# Fitting a nanobody to a phosphopantetheine-binding protein

The starting design is a 120-residue nanobody that lies against its target using all three binding loops (CDR1 to CDR3) and one face of its framework. The target is a phosphopantetheine-binding protein from Terasakiella pusilla, or possibly one domain of it. All structures and binding effects here are computed, not measured.

Target sequence: MTKQMTREEVTEFLFSKEWVPGVTLDESSLDKTFSEVGLDSLDLLNVIVEFEDELEIDIDINGEENISTLNNVIDLILRIQADPKIQQVG

Starting binder: QVQLQESGGGLVQAGGSLRLSCAASGSTSDVDDHGWYRQAPGKEREFVAGISSFGYLRYADSVKGRFTISRDNDTVYLQMNSLKPEDTAVYYCAALGLSSGDDFDIYYYWGQGTQVTVSS

Structure prediction before any mutation:
């Protein structure tokens, strides 16, 4: 059985975690680039891993284009959890 | 296109040391960053340590001062000292790469994991 989150729940999940000490995410962060908010590729991997664990799915971002902002990540999460082919990993 | 092979896991008594290795093969020229994660039974995966292509190092608070990440070409190491029973987990190597010509086409690759068991 797969968990699903609304856009609001995904956003709250992102805001609830301290991905980098001293970096606080809020609504103003969502359309900034990862560099502008102070996140690097290891931080992005940590975000993906946390969502994979929370939703109990595999998120394969290899080949995805234009993943440069937190809104792009949110859009990706919402799309992947709606796709039955992606949700089958336990 | 990148394959990762972890090695060096095993059984060790508390206070002991282990050195994990992660050998990367395949299209490794696109790999920029590496990380180690771990997952204990009944727990979520947890970040352990990371190293960037520029040599910047990161550690989870739970392992600072005990673990050291390093890299030699296509092989990444995790030196684990002063091991505790709570360090028992499957340890996974991750590699992060960028496709040429686009800052945000990020690729992640995972190893199969190596078991570390720390007995009291």
């Amino acid at each position: 059985m797969t968990k699903q989150m609304t856009r609001e729940e995904v956003t709250e999940f992102l805001f609830s975690k301290e991905w980098v000490p001293g970096v606080t995410l809020d609504e103003s962060s969502l359309d900034k680039t990862f560099s502008e908010v102070g996140l690097d590729s290891l931080d992005l991997l940590n975000v993906i891993v946390e969502f994979e664990d929370e939703l109990e799915i595999d998120i394969d971002i290899n080949g995805e284009e234009n993943i440069s902002t937190l809104n792009n990540v949110i859009d990706l999460i919402l799309r992947i959890q709606a796709d039955p082919k992606i949700q089958q990993v336990g | 296109q990148v394959q990762l092979q972890e090695s060096g896991g095993g059984l060790v008594q508390a206070g002991g040391s282990l050195r994990l290795s992660c050998a990367a093969s395949g299209s490794t020229s696109d790999v920029d960053d590496h990380g180690w994660y771990r997952q204990a039974p009944g727990k979520e995966r947890e970040f352990v340590a990371g190293i960037s292509s520029f040599g910047y190092l990161r550690y989870a608070d739970s392992v600072k001062g005990r673990f050291t990440i390093s890299r030699d070409n296509d092989t990444v190491y995790l030196q684990m000292n002063s091991l505790k029973p709570e360090d028992t987990a499957v340890y996974y190597c991750a590699a992060l790469g960028l496709s040429s010509g686009d800052d945000f086409d990020i690729y992640y690759y995972w190893g199969q994991g190596t078991q570390v068991t720390v007995s009291s």

Residues are numbered sequentially, without an antibody scheme. The binder's Tyr37, Leu96, Ile106, Tyr108 and Trp110 cover a greasy target helix bearing Leu42, Leu44, Leu45 and Val49. Acidic residues flank this patch: binder Arg58 forms salt bridges with target Asp40 and Asp43, and binder Arg45 with target Glu52 and Asp53. Each candidate is built on, and compared with, the current lead, the best design so far.

## CDR3 and the target's loop

Substituting phenylalanine 104 to proline and aspartate 105 to leucine gives a binder predicted to be about on par with the start. Pro104 gives up the contact with target Ser68, while Leu105 settles against target Gly63 and Glu65. Loss and gain may cancel, and neither substitution is kept.

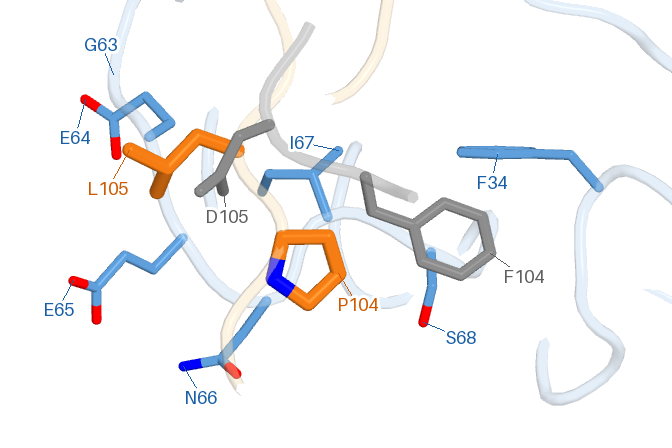
Phenylalanine 104 to proline and aspartate 105 to leucine, old side chains gray and new orange, with target residues including Gly63, Glu65 and Ser68 in blue. The close-ups each come from a single predicted structure, whose polar contacts are dashed; the text goes by what most predictions agree on, which may be fewer bonds.

The expected effect of isoleucine 106 to tyrosine is to leave binding much as it is. The ring still meets target Leu44 and also reaches Phe34 and Ser41, but the wider contact brings no evident benefit. The starting design stays.

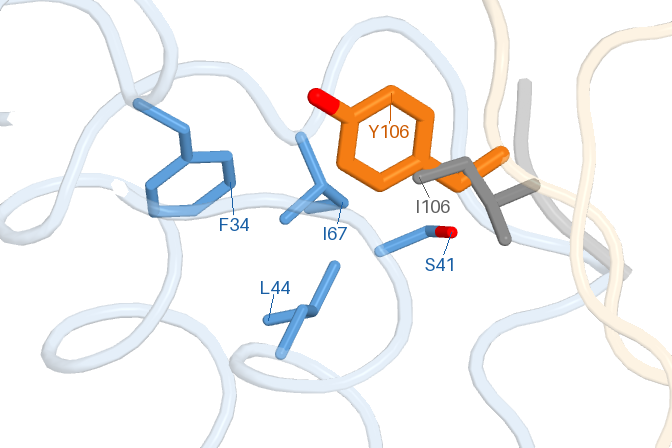
Isoleucine 106 to tyrosine, with target Phe34, Ser41, Leu44 and Ile67.

## Around the start of the target helix

Arginine 58 to leucine with aspartate 105 to leucine seems to diminish predicted affinity. No reliable bound arrangement emerges. Leu105 was tolerated in the earlier pair, so suspicion falls on Leu58, which cannot form arginine's salt bridges to target Asp40 and Asp43.

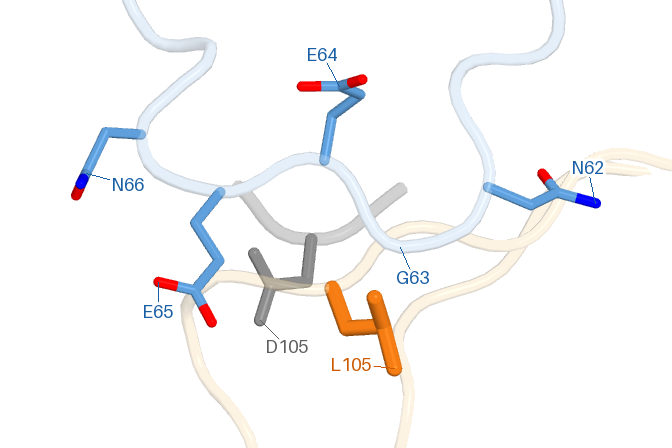
Aspartate 105 to leucine, overlaid on the current lead's pose beside target Asn62 through Asn66.

Modelling says aspartate 33 to alanine with arginine 58 to lysine strengthens the interface. Ala33 trades a hydrogen bond to target Ser41 for close contact with it and still touches Leu42. Lys58 loses the bridge to target Asp40 but keeps Asp43, meets Leu42 and hydrogen-bonds to the Trp19 backbone. Removing a negative charge near an acidic surface may help, though either substitution could be responsible. This candidate becomes the current lead.

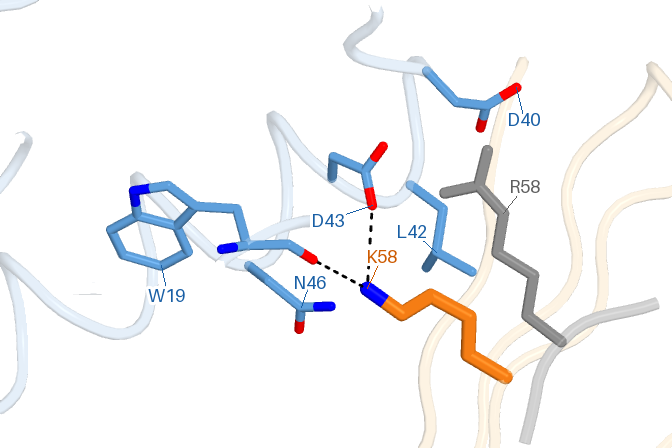
Arginine 58 to lysine, with target Trp19, Asp40, Leu42 and Asp43.

With lysine 58 to alanine and leucine 98 to asparagine, the binder is predicted to hold the target far less firmly. It has no convincing placement. Alanine removes the charge facing target Asp43, and asparagine puts a polar group where leucine met target Leu44, so both could hurt.

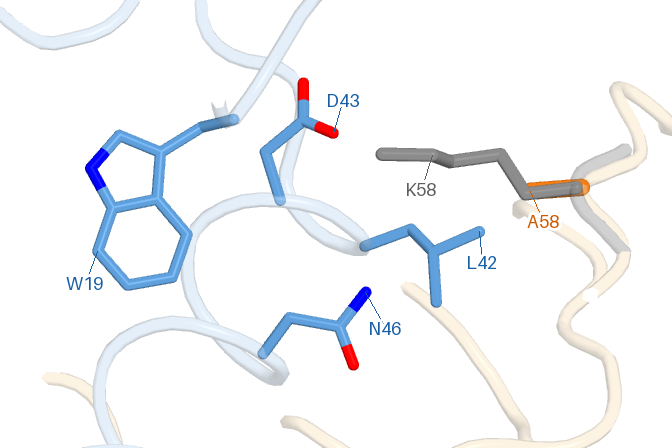
Lysine 58 to alanine, overlaid on the current lead's pose near target Trp19, Leu42 and Asp43.

For tyrosine 56 to tryptophan with alanine 95 to glycine, the computed call is much worse. Tyr56 rests on target Asp40 in the current lead, and Ala95 grazes target Leu45. The new geometry is uncertain, but the larger ring may not fit, or glycine may loosen the base of CDR3.

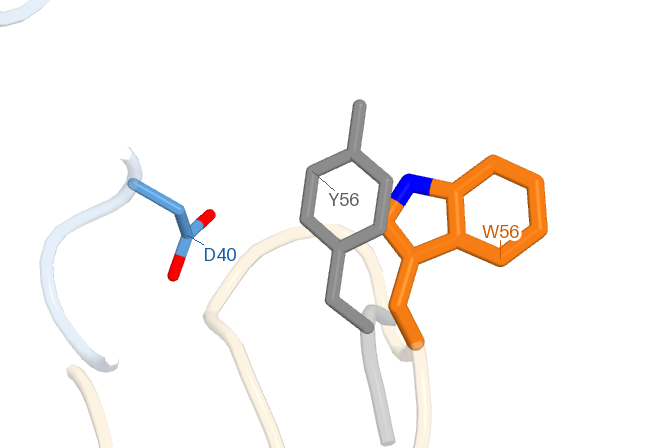
Tyrosine 56 to tryptophan, overlaid on the current lead's pose beside target Asp40.

Glycine 50 to leucine with tyrosine 109 to phenylalanine is expected to make a far poorer binder. The model cannot dock it with confidence. Leucine adds bulk where glycine just brushes target Leu42, while phenylalanine removes the hydroxyl from a ring lying against target Asn62.

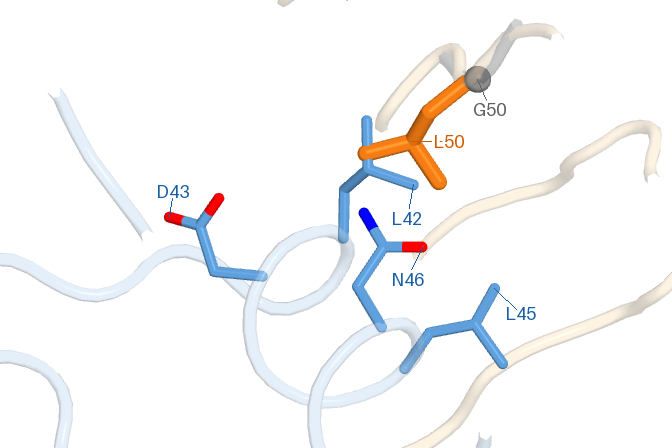
Glycine 50 to leucine, overlaid on the current lead's pose near target Leu42, Leu45 and Asn46.

The predicted effect of glycine 50 to glutamine with serine 52 to glycine is to weaken binding sharply. Again no dependable complex appears. Both polar and greasy replacements at binder position 50 now accompany large losses, suggesting little room near target Leu42, although losing the serine near target Asp40 could also matter.

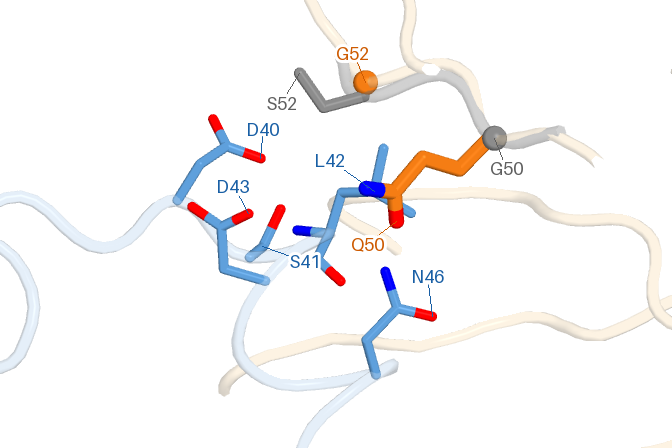
Glycine 50 to glutamine and serine 52 to glycine, overlaid on the current lead's pose near target Asp40 through Asp43.

Alanine 33 to tyrosine with aspartate 105 to arginine appears to cut modelled affinity severely. The new contacts cannot be read reliably. Arginine should relieve repulsion from target Glu65, so the likelier problem is a large ring where alanine fits against target Ser41 and Leu42.

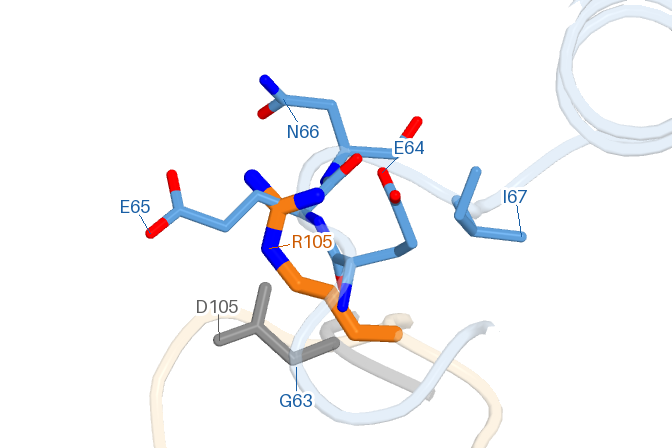
Aspartate 105 to arginine, overlaid on the current lead's pose beside target Gly63 through Ile67.

According to the model, glycine 50 to leucine with aspartate 103 to asparagine greatly weakens the interface. No clear binding mode results. The swap beside target Asn66 preserves size while removing charge, so crowding at binder position 50 is again a suspect, though it is not tested alone.

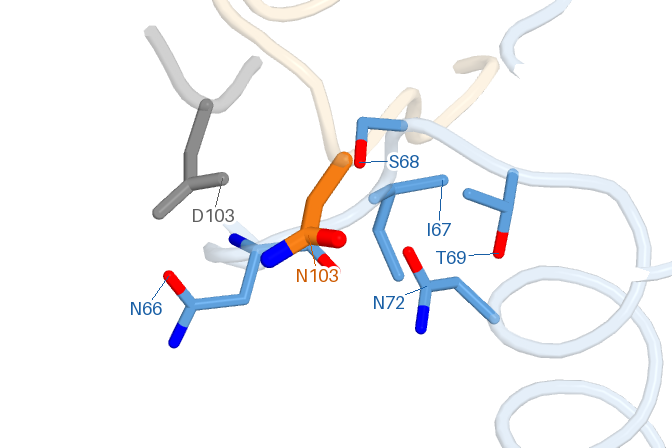
Aspartate 103 to asparagine, overlaid on the current lead's pose near target Asn66, Ile67 and Ser68.

With serine 52 to phenylalanine alone, the binder is expected to grip far more weakly. Serine sits at the edge of contact with target Asp40, Ser41 and Leu42. The candidate has no trustworthy pose, but a bulky nonpolar ring probably cannot fit there.

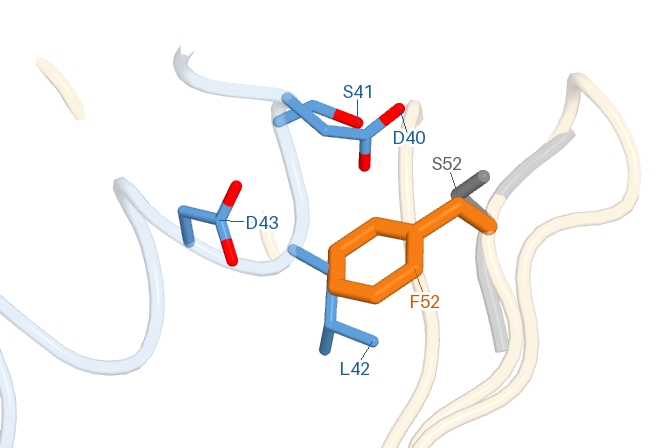
Serine 52 to phenylalanine, overlaid on the current lead's pose near target Asp40 through Asp43.

## Along the helix face

For histidine 34 to valine, the computed call is better. Both side chains only skim target Leu42 and Leu45, so direct contacts do not explain the gain. Elsewhere, binder Tyr108 reaches target Ile59, binder Asp105 escapes repulsion from target Glu65, and binder Lys58 loses its contacts with target Leu42 and Asp43. Val34 joins the current lead.

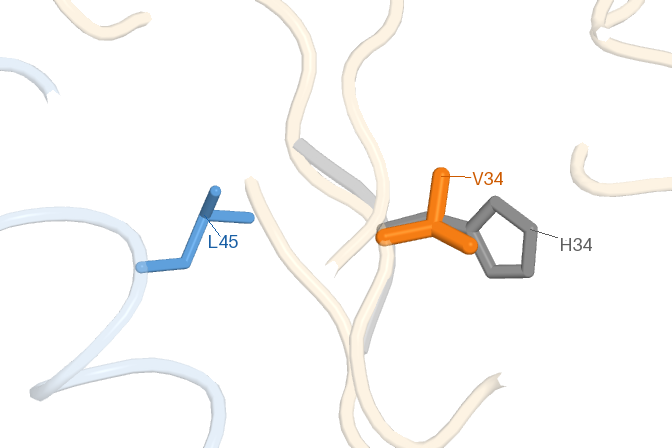
Histidine 34 to valine, beside target Leu45.

Phenylalanine 54 to glycine with tyrosine 108 to lysine is predicted to make a better binder. Neither residue at binder position 54 touches the target consistently. Lys108 retains tyrosine's packing against target Leu45, Ile48 and Ile59, replaces the hydrogen bond to Glu52 with a salt bridge, and hydrogen-bonds to the backbones of Ile59 and Ile61. Its hydrocarbon stem and charged tip seem suited to a greasy patch with an acidic rim, though Gly54 may contribute indirectly. Both are carried forward.

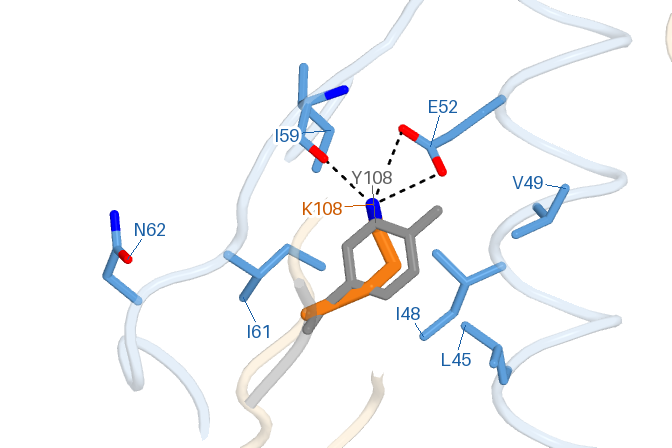
Tyrosine 108 to lysine, with target Leu45, Ile48, Glu52, Ile59 and Ile61.

## The CDR2 and CDR3 flanks

The modelled effect of tyrosine 56 to threonine with aspartate 105 to lysine is weaker binding. Lys105 gains a salt bridge to target Glu65, but Thr56 offers only a hydrogen bond to target Asp40, where the ring covered Asp40 and Leu42. Binder Tyr109 and Trp110 also lose hydrogen bonds to the target's strand. The new charge pair is apparently not enough.

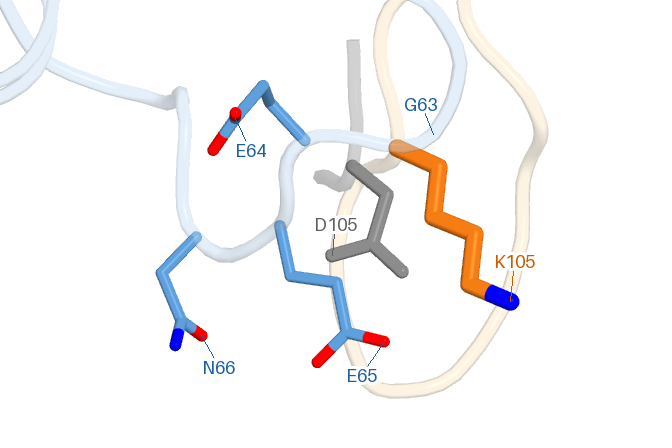
Aspartate 105 to lysine, beside target Gly63 through Asn66.

Tyrosine 56 to glycine seems to lower predicted affinity. Glycine makes no lasting contact, and binder Tyr109 loses its hold on target Asp60 and Asn62. This single substitution suggests that the ring's packing against target Asp40 and Leu42 matters.

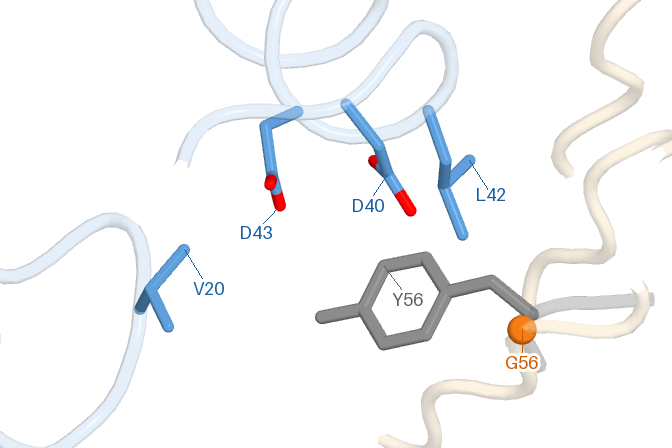
Tyrosine 56 to glycine, with target Val20, Asp40, Leu42 and Asp43.

The model finds that phenylalanine 104 to glycine with isoleucine 106 to tyrosine weakens the interface. Gly104 loses both packing and a backbone hydrogen bond with target Ile67, while Tyr106 exchanges target Leu76 for Ile61. Tyr106 was neutral in the starting design, which points tentatively to the flexible glycine, though the loop's contacts have since changed.

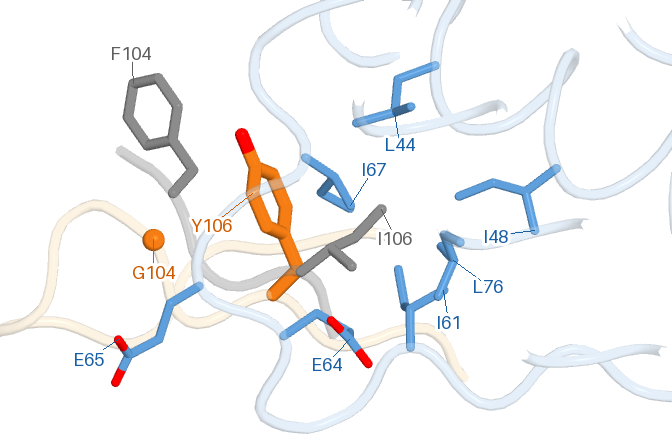
Phenylalanine 104 to glycine and isoleucine 106 to tyrosine, with target Leu44, Ile61, Ile67 and Leu76.

With serine 52 to histidine and tyrosine 56 to arginine, the binder is expected to hold less firmly. His52 moves a hydrogen bond from target Asp40 to Ser41. Arg56 forms salt bridges with target Asp40 and Asp43 but leaves Leu42, so matching charge may not repay the lost packing.

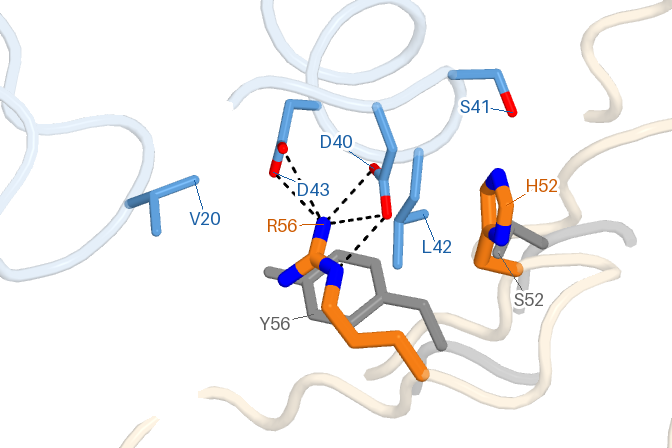
Serine 52 to histidine and tyrosine 56 to arginine, with target Asp40 through Asp43.

For tyrosine 56 to threonine alone, the computed call is worse. Threonine again hydrogen-bonds to target Asp40 without covering Leu42. It is therefore costly even without Lys105, probably because it is too short to replace the ring.

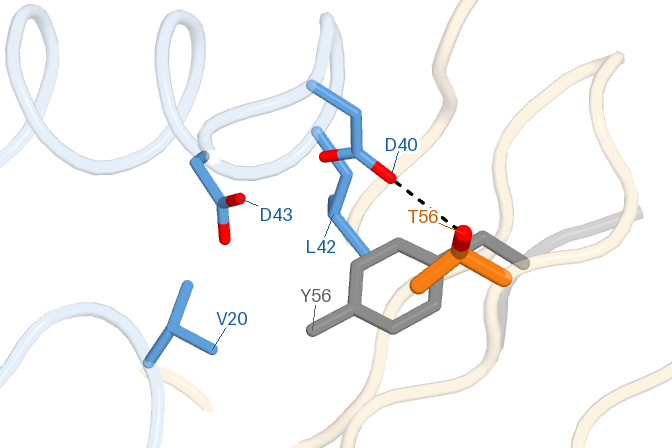
Tyrosine 56 to threonine, with target Val20, Asp40, Leu42 and Asp43.

## The whole interface

The best design carries aspartate 33 to alanine, histidine 34 to valine, phenylalanine 54 to glycine, arginine 58 to lysine and tyrosine 108 to lysine. It is predicted to bind far better than the start, with moderate confidence in the modelled interface.

Final binder: QVQLQESGGGLVQAGGSLRLSCAASGSTSDVDAVGWYRQAPGKEREFVAGISSGGYLKYADSVKGRFTISRDNDTVYLQMNSLKPEDTAVYYCAALGLSSGDDFDIYKYWGQGTQVTVSS

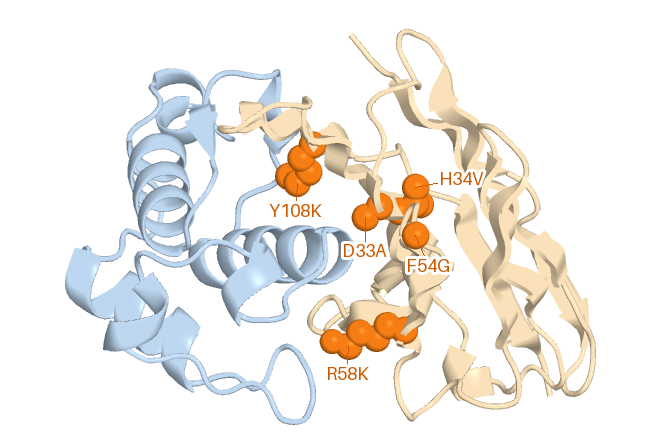
The final complex, target pale blue and binder pale orange, with side chains that differ from the start as orange spheres.

The predictions favor nonpolar cover for the target helix, supplied by binder Ala33, Tyr37, Leu96, Ile106 and Trp110, with positive charge at its acidic rim from binder Arg45 and Lys108. Binder Phe104, Ile106, Lys108 and Trp110 also fasten their backbones to the target's stretch from Asp60 to Ile67.

Near the helix's start, the favored binder has valine at 34, small residues at 33, 50 and 52, tyrosine at 56 and a long, positive side chain at 58. The evidence for positions 33, 50, 58 and 108 comes only from paired substitutions. The predictions argue against crowding the small positions, stripping the charge from 58, or giving up Tyr56's packing for a hydrogen bond or salt bridge.